# Side-chain swaps in an antibody Fv against a DUF3006 protein

The target is a DUF3006 domain-containing protein from Paenibacillus.

Target sequence: MIRGVIELFECDIATIKVDDHTIEYPKHLLPIDAQVGDIVLIEGNKITLDKEATDAYKREADEAGRTEV

Starting heavy (HC) and light (LC) variable domains, each numbered sequentially: VH: QVQLVQSGAEVKETGESLNISCKVSGNSSISGLISWVRQMPGNGLEWMGRIHPRDLETNYRPSFQGHVTISADKSTSTAYLQWRSLKASDTAMYYCARYVLIFNPEDNELTPVAIWGQGTMVTVSS VL: EIVMTQSPLTLPVTPGAPASISCRSSQSLLQRGGIHYLDWYLQKPGQSPQLLIYLVSNLASGVPDRFSGSGSGTDFTLKISRVEAEDVGVYYCMQSVGGWDFGQGTRLEIK

In silico complex, binder last:
Amino acid sequence: MIRGVIELFECDIATIKVDDHTIEYPKHLLPIDAQVGDIVLIEGNKITLDKEATDAYKREADEAGRTEV
Amino acid sequence: QVQLVQSGAEVKETGESLNISCKVSGNSSISGLISWVRQMPGNGLEWMGRIHPRDLETNYRPSFQGHVTISADKSTSTAYLQWRSLKASDTAMYYCARYVLIFNPEDNELTPVAIWGQGTMVTVSS
Amino acid sequence: EIVMTQSPLTLPVTPGAPASISCRSSQSLLQRGGIHYLDWYLQKPGQSPQLLIYLVSNLASGVPDRFSGSGSGTDFTLKISRVEAEDVGVYYCMQSVGGWDFGQGTRLEIK
Repeated sequence: MIRGVIELFECDIATIKVDDHTIEYPKHLLPIDAQVGDIVLIEGNKITLDKEATDAYKREADEAGRTEV
Repeated sequence: QVQLVQSGAEVKETGESLNISCKVSGNSSISGLISWVRQMPGNGLEWMGRIHPRDLETNYRPSFQGHVTISADKSTSTAYLQWRSLKASDTAMYYCARYVLIFNPEDNELTPVAIWGQGTMVTVSS
Repeated sequence: EIVMTQSPLTLPVTPGAPASISCRSSQSLLQRGGIHYLDWYLQKPGQSPQLLIYLVSNLASGVPDRFSGSGSGTDFTLKISRVEAEDVGVYYCMQSVGGWDFGQGTRLEIK
């Protein structure tokens, strides 16, 4: 199971950071509620949102005063 | 067709500053990781560092950190490699390279797009 | 930083003969999802490096099938089944688990 972060949407391309790499993935194949900053789990050809991890990350960033997604 | 076009050869003296460029040519913005690679005369390839497209964050090989600065300008789709004070040991060929993995859902596979610039020769005399 | 060690460093080959290049990493290149971030590049005389094999065993676009790659963990191999004159140059293995580290290069020469 691979864990990545959605960094950018541009046209039908989602840019996802996985390990030390940037991966391009078709945006229309993501869950309909996917947003920049969401943590995604990649298992074979399945990509799902990890809402619990995403929410925890956003909560920690807000407490630290971060503005970057 | 995407290309990385680097600035021309440089002949400099020790102590001078230098900024060399790598422009993403074609119909694309600067996306994907841009790396800089040094090749000293008669030697192999050395990764120097890279810049990320999302936040323009840089990562350096430790031996180059503090010695060079990597930057980019999104509006011109150009990455830069900069020295504040050149040394004779900076004489080398410098490449920029773009590397991005593309997920193909039909094959469930990752395929890289790896593009290298033509190189910029930098000669530093004392 | 991961030390990448290639052997041999110079490889003279008779045209039509096979060639084999070894690459060993100082730590495993295996990552989550079973991916080994190990590529092979060829730098022909006077040219920029070009991607030859990616993720251990996959041929880059336009690369002839006389090239193959194999390996896992810390040990990787590039093979050329029949060397041709156009194959001369320096071959580099490269890890991309964290930053890039290149092997020393293997200079393939026609003898």

All structures and binding effects described here are inferred by computation rather than observed.

1. Predicted binding after HC R98S and HC Y99R deteriorates sharply. In the starting design, which is the first baseline, these CDR-H3 residues face a target strand: R98 grazes E24 and Y99 rests against H21. The variant has no reliable pose, so its contacts cannot be read. Trading the ring beside H21 for a charge may be the difficulty, but neither swap is isolated. Both are dropped.

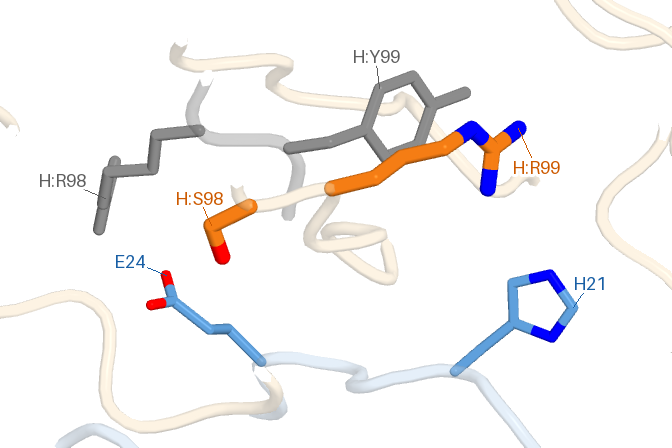
HC R98S and Y99R near target H21 and E24, with old side chains in gray, new ones in orange and target residues in blue. The close-ups each come from a single predicted structure, whose polar contacts are dashed; a bond that most other predictions lack is treated as absent in the text.

2. HC L101I with LC Q31A is likely to benefit binding. In CDR-H3, I101 gives up leucine's contact with target H21 but keeps that with I23, along with the backbone hydrogen bonds to T22 and E24. Its β-branched side chain may suit this extended, strand-like pairing. CDR-L1 position 31 only brushes target D19, before and after. The pair becomes the baseline.

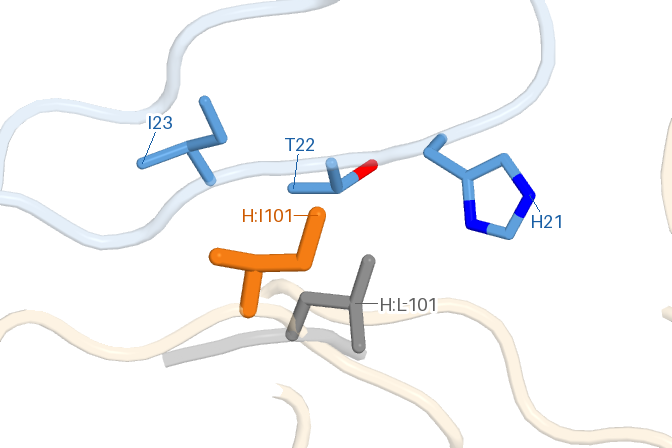
HC L101I beside target H21, T22 and I23.

3. As far as predicted binding goes, HC R98Y with HC Y99F is neutral. The salt bridge that R98 now makes with target E24 disappears, and F99 meets H21 more lightly than tyrosine does. In CDR-H1, S29 replaces S31 as a hydrogen-bond partner of E24, while I30 settles against target E10 and I13. These gains may offset the losses. The baseline stands.

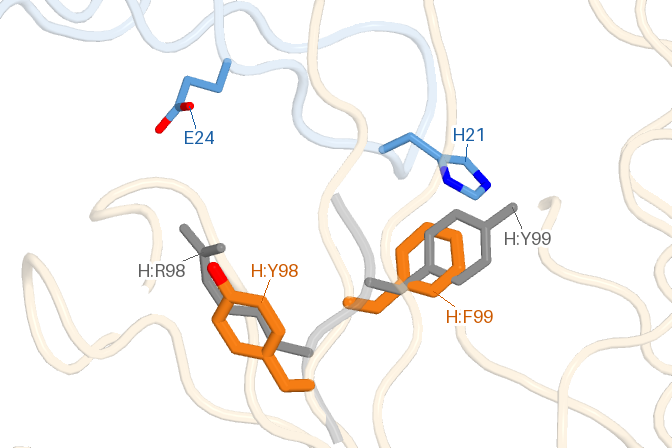
HC R98Y and Y99F near target H21 and E24.

4. Modelled binding after HC R50Y and HC N108P falls steeply. In the baseline, CDR-H2 R50 forms a salt bridge with target D20, and the backbone of CDR-H3 N108 hydrogen-bonds to N45. Tyrosine lacks the charge, while proline constrains the backbone and has no amide hydrogen. Either could matter, but no dependable pose emerges to show which. Neither is kept.

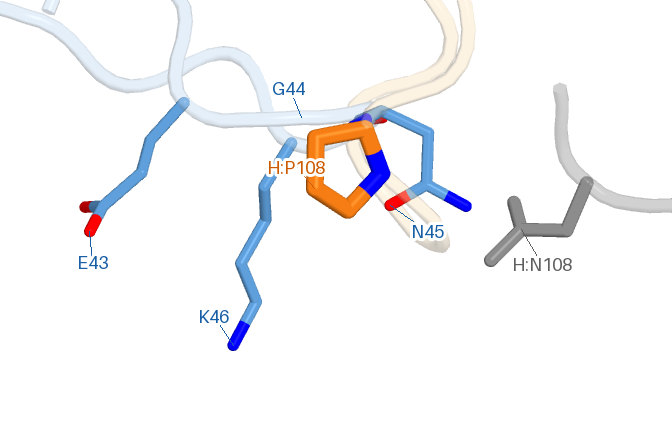
HC N108P, laid onto the earlier design's pose, near target E43, G44, N45 and K46.

5. HC F103Y with LC Y37S is likely to be highly detrimental. CDR-H3 F103 pairs its backbone with target E24 and lies against Y25, P26 and L29. CDR-L1 Y37 hydrogen-bonds to D19 and contacts both D19 and H21. Serine is probably too short for that role, and an added hydroxyl may suit the nonpolar surroundings of F103 poorly. With the pose uncertain, both explanations are tentative. The baseline holds.

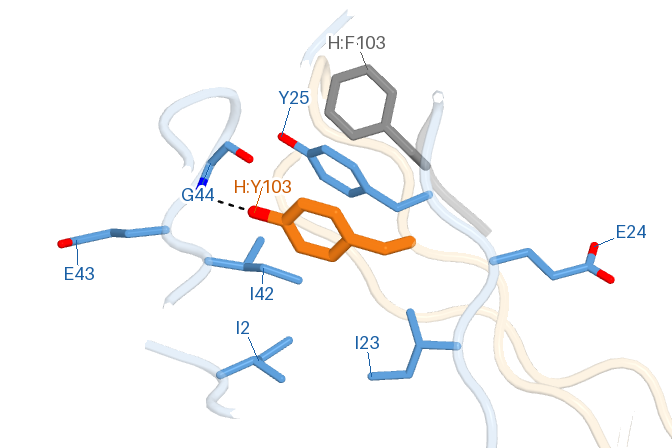
HC F103Y with target I2, I23, E24, Y25 and I42 among the residues drawn.

6. For predicted binding, HC R50Y with HC N108Y is strongly detrimental. Y50 offers target D20 a hydrogen bond in place of the salt bridge. Y108 leans on N45 without the former backbone hydrogen bond, and LC I35 leaves target I2. Both R50Y variants fare badly, suggesting that D20 needs a positive partner, although both also alter position 108. The swaps are discarded.

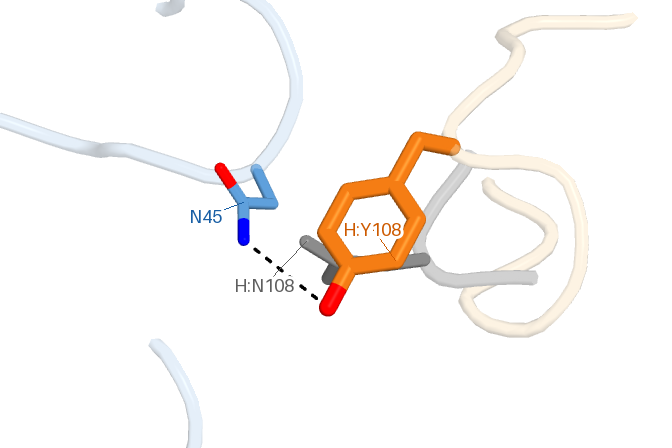
HC N108Y beside target N45.

7. Computed binding after HC R54K and LC S96T remains comparable. In CDR-H2, K54 lies against target E7, whereas arginine lies against L8. In CDR-L3, T96 preserves serine's backbone and side-chain hydrogen bonds to H21 and adds some packing. Each swap retains its essential chemistry, a charge or a hydroxyl, which probably explains the tolerance. The baseline is unchanged.

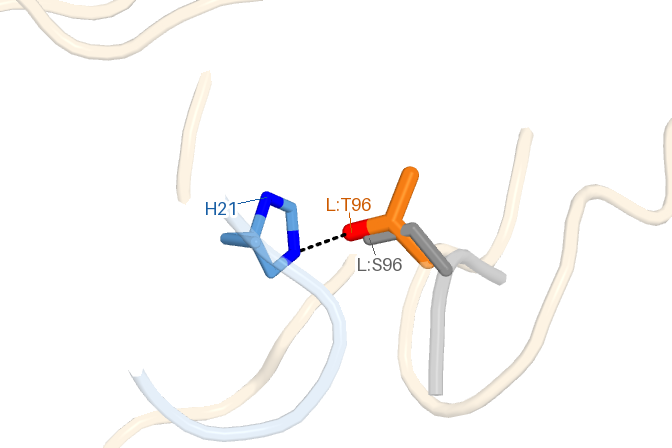
LC S96T beside target H21.

8. HC F103M with LC G99L is likely to weaken binding greatly. M103 keeps the backbone pairing with target E24 and the contact with Y25, but turns from P26 and L29 toward I23 and I42. In CDR-L3, L99 loses glycine's backbone hydrogen bond to D20, and the HC R50 salt bridge to D20 also goes. A bulky side chain may disturb the fit around this aspartate, though methionine could contribute to the decline. Both are dropped.

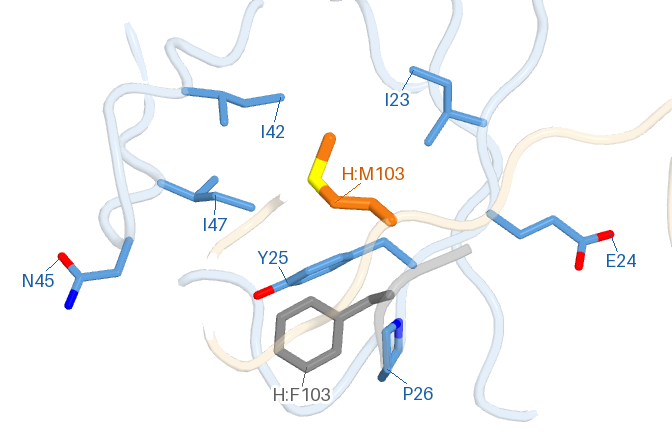
HC F103M among target I23, E24, Y25, P26, I42, N45 and I47.

9. As far as modelled binding goes, HC G32R with HC L33R is neutral. The original CDR-H1 residues scarcely reach the target. R32 forms a salt bridge with E24, but HC R98 loses its own and HC S31 shifts from E24 to E10. R33 hydrogen-bonds to the D20 backbone while approaching the like charge of target K17. The arginines seem to exchange interactions without net profit, and the baseline stays.

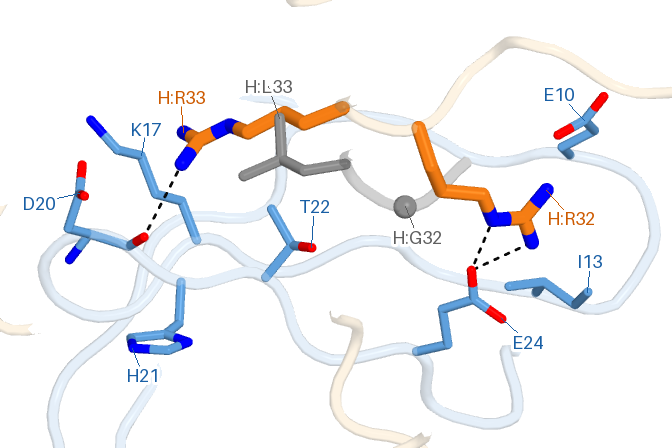
HC G32R and L33R near target E10, K17, D20, T22 and E24.

10. Predicted binding after HC S28P and HC I30L is little changed. Neither CDR-H1 position has a lasting target contact in the baseline. P28 now rests on E24 and L30 skims E10, while LC I35 loses target I2. Such modest contacts at the rim apparently count for little. Neither swap is retained.

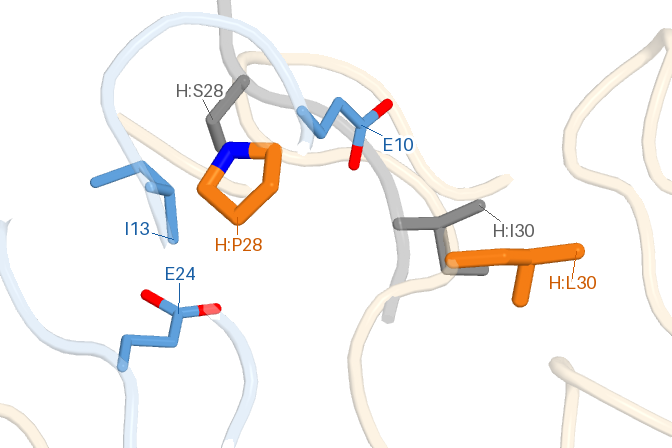
HC S28P and I30L near target E10, I13 and E24, with the old binder laid onto the new pose.

11. HC I101K with LC Y37H is likely to be detrimental. K101 keeps the backbone pairing with target T22 and E24 but moves from I23 to H21. LC H37 holds neither D19 nor H21. The pose shifts, bringing CDR-H2 against target E7 and K17 while breaking the HC R50 bridge to D20 and the LC S96 backbone bond to H21. The new contacts appear not to repay these losses, and the baseline remains.

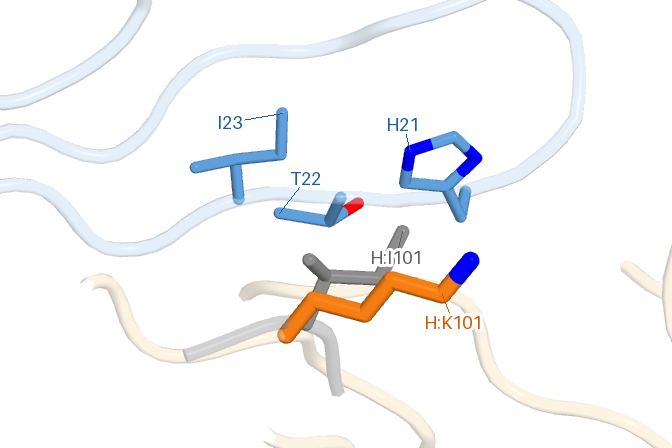
HC I101K beside target H21, T22 and I23.

12. For predicted binding, HC P105E with LC V97L is beneficial. CDR-H3 P105 has no persistent contact in the baseline. E105 lies along target P26 and L29 and hydrogen-bonds to H28, in a short helix. Glutamate plausibly suits this spot, with methylenes for the nonpolar residues and a carboxylate for histidine. CDR-L3 position 97 stays at the fringe of D20, though its share cannot be separated. Both enter the baseline.

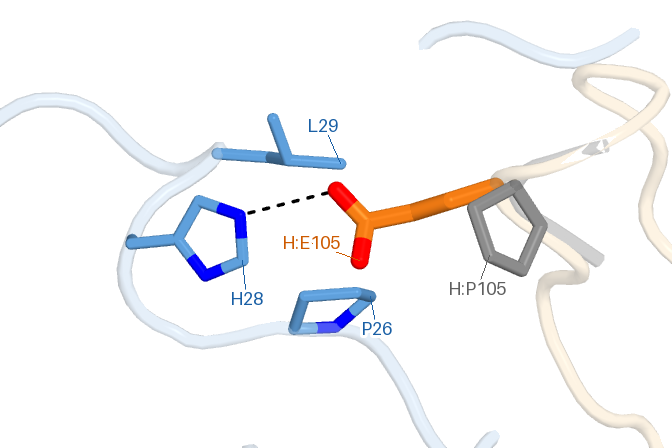
HC P105E beside target P26, H28 and L29.

13. Modelled binding after HC S28G and LC S96M deteriorates. HC position 28 has no stable contact either way. M96 retains the backbone hydrogen bond to target H21 and presses against that residue, but lacks serine's hydroxyl bond. HC Y99 also loses H21, and LC Y37 its packing with D19. Given the tolerated threonine, LC position 96 seems to prefer a small hydroxyl-bearing residue. The variant is set aside.

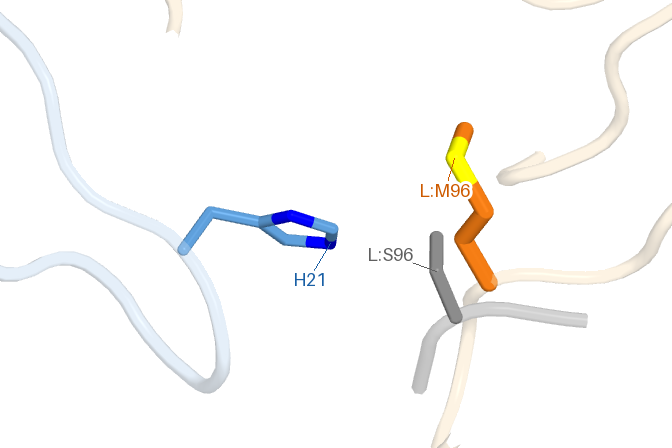
LC S96M beside target H21.

14. HC H52R with HC N108Q is likely to improve binding. CDR-H2 position 52 exchanges a glancing contact with target K17 for one with E7. Q108 loses the backbone hydrogen bond to N45, but HC L110 supplies one and HC E109 moves against N45. The swapped residues hardly engage the target, so the gain may be indirect; the contacts do not settle it. This becomes the baseline.

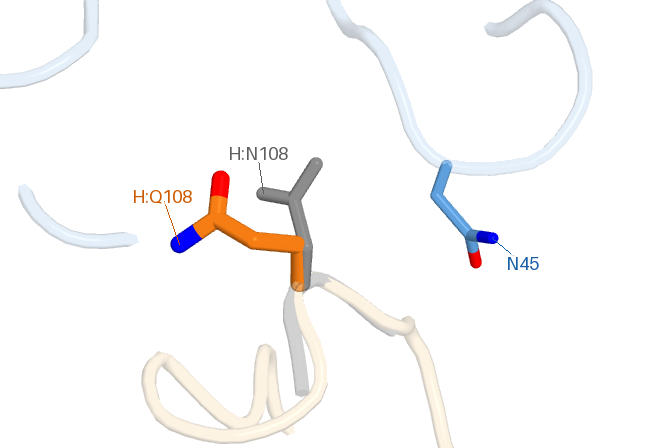
HC N108Q near target N45.

15. As far as computed binding goes, HC L33W with LC R32D is neutral. Leucine only skirts target D20, whereas W33 hydrogen-bonds to T22. However, HC V100 loses T22 and HC R98 its bridge to E24, perhaps cancelling the gain. CDR-L1 position 32 moves from the edge of target I2 to that of M1, apparently too peripheral for charge reversal to matter. The baseline stands.

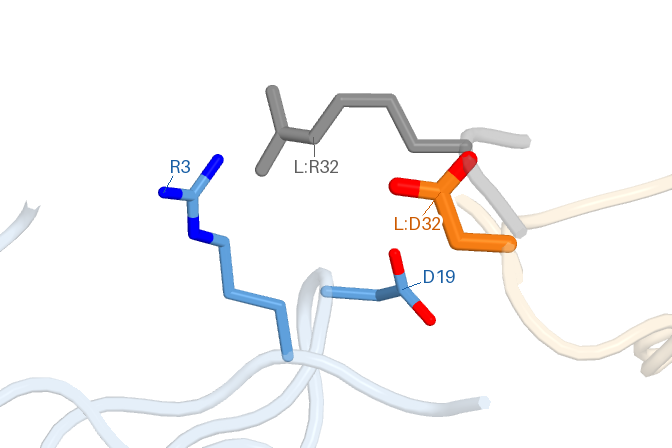
LC R32D near target R3 and D19.

16. Predicted binding after HC S31T and LC L97A stays about level. T31 keeps the hydrogen bond to target E24 but loses contact with T15, while HC S29 gains a bond to E10. LC A97 is as marginal to D20 as leucine, suggesting that size matters little there. Neither swap is adopted.

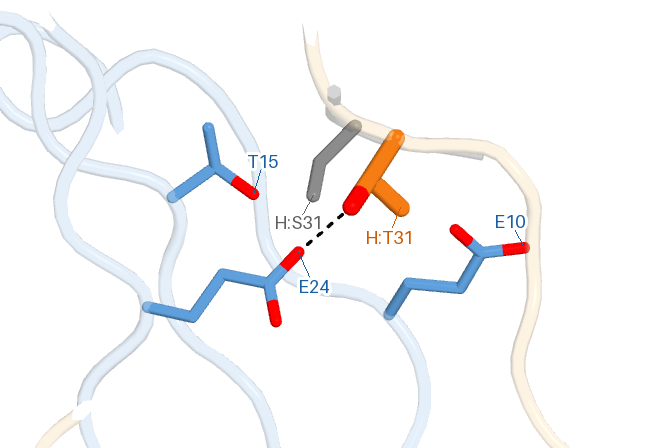
HC S31T near target E10, T15 and E24.

The best design is variant 14, carrying HC H52R, L101I, P105E and N108Q with LC Q31A and V97L. It is predicted to bind far better than the starting design, and its interface is modelled with confidence.

Final sequence: VH: QVQLVQSGAEVKETGESLNISCKVSGNSSISGLISWVRQMPGNGLEWMGRIRPRDLETNYRPSFQGHVTISADKSTSTAYLQWRSLKASDTAMYYCARYVIIFNEEDQELTPVAIWGQGTMVTVSS VL: EIVMTQSPLTLPVTPGAPASISCRSSQSLLARGGIHYLDWYLQKPGQSPQLLIYLVSNLASGVPDRFSGSGSGTDFTLKISRVEAEDVGVYYCMQSLGGWDFGQGTRLEIK

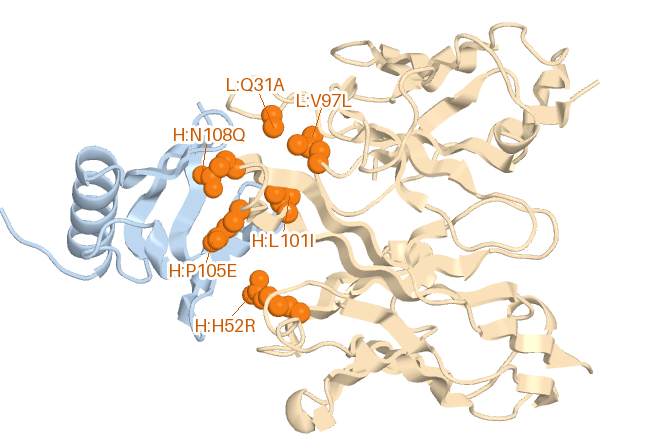
The final complex, with the target in pale blue, the binder in pale orange and side chains that differ from the start as orange spheres.

The predictions favor a binder that pairs its backbone with target T22 and E24, here through HC 101 and 103. Isoleucine at HC 101 covers I23, and phenylalanine at HC 103 covers Y25, P26 and L29. Glutamate at HC 105 lies beside P26, while HC E109 and L110 hold N45. Around target D19, D20 and H21, the preferred arrangement is arginine at HC 50, an aromatic ring at HC 99, tyrosine at LC 37, serine or threonine at LC 96, and glycine at LC 99.

Because the swaps come in pairs, these preferences remain inferences. The predictions argue against removing the charge facing D20, shortening LC Y37, enlarging LC 96 or 99 with long nonpolar side chains, placing positive charges at HC 99 or 101, and replacing HC F103. The tested CDR-H1 changes bring no predicted gain, and the salt bridge to E24 appears dispensable when other contacts replace it.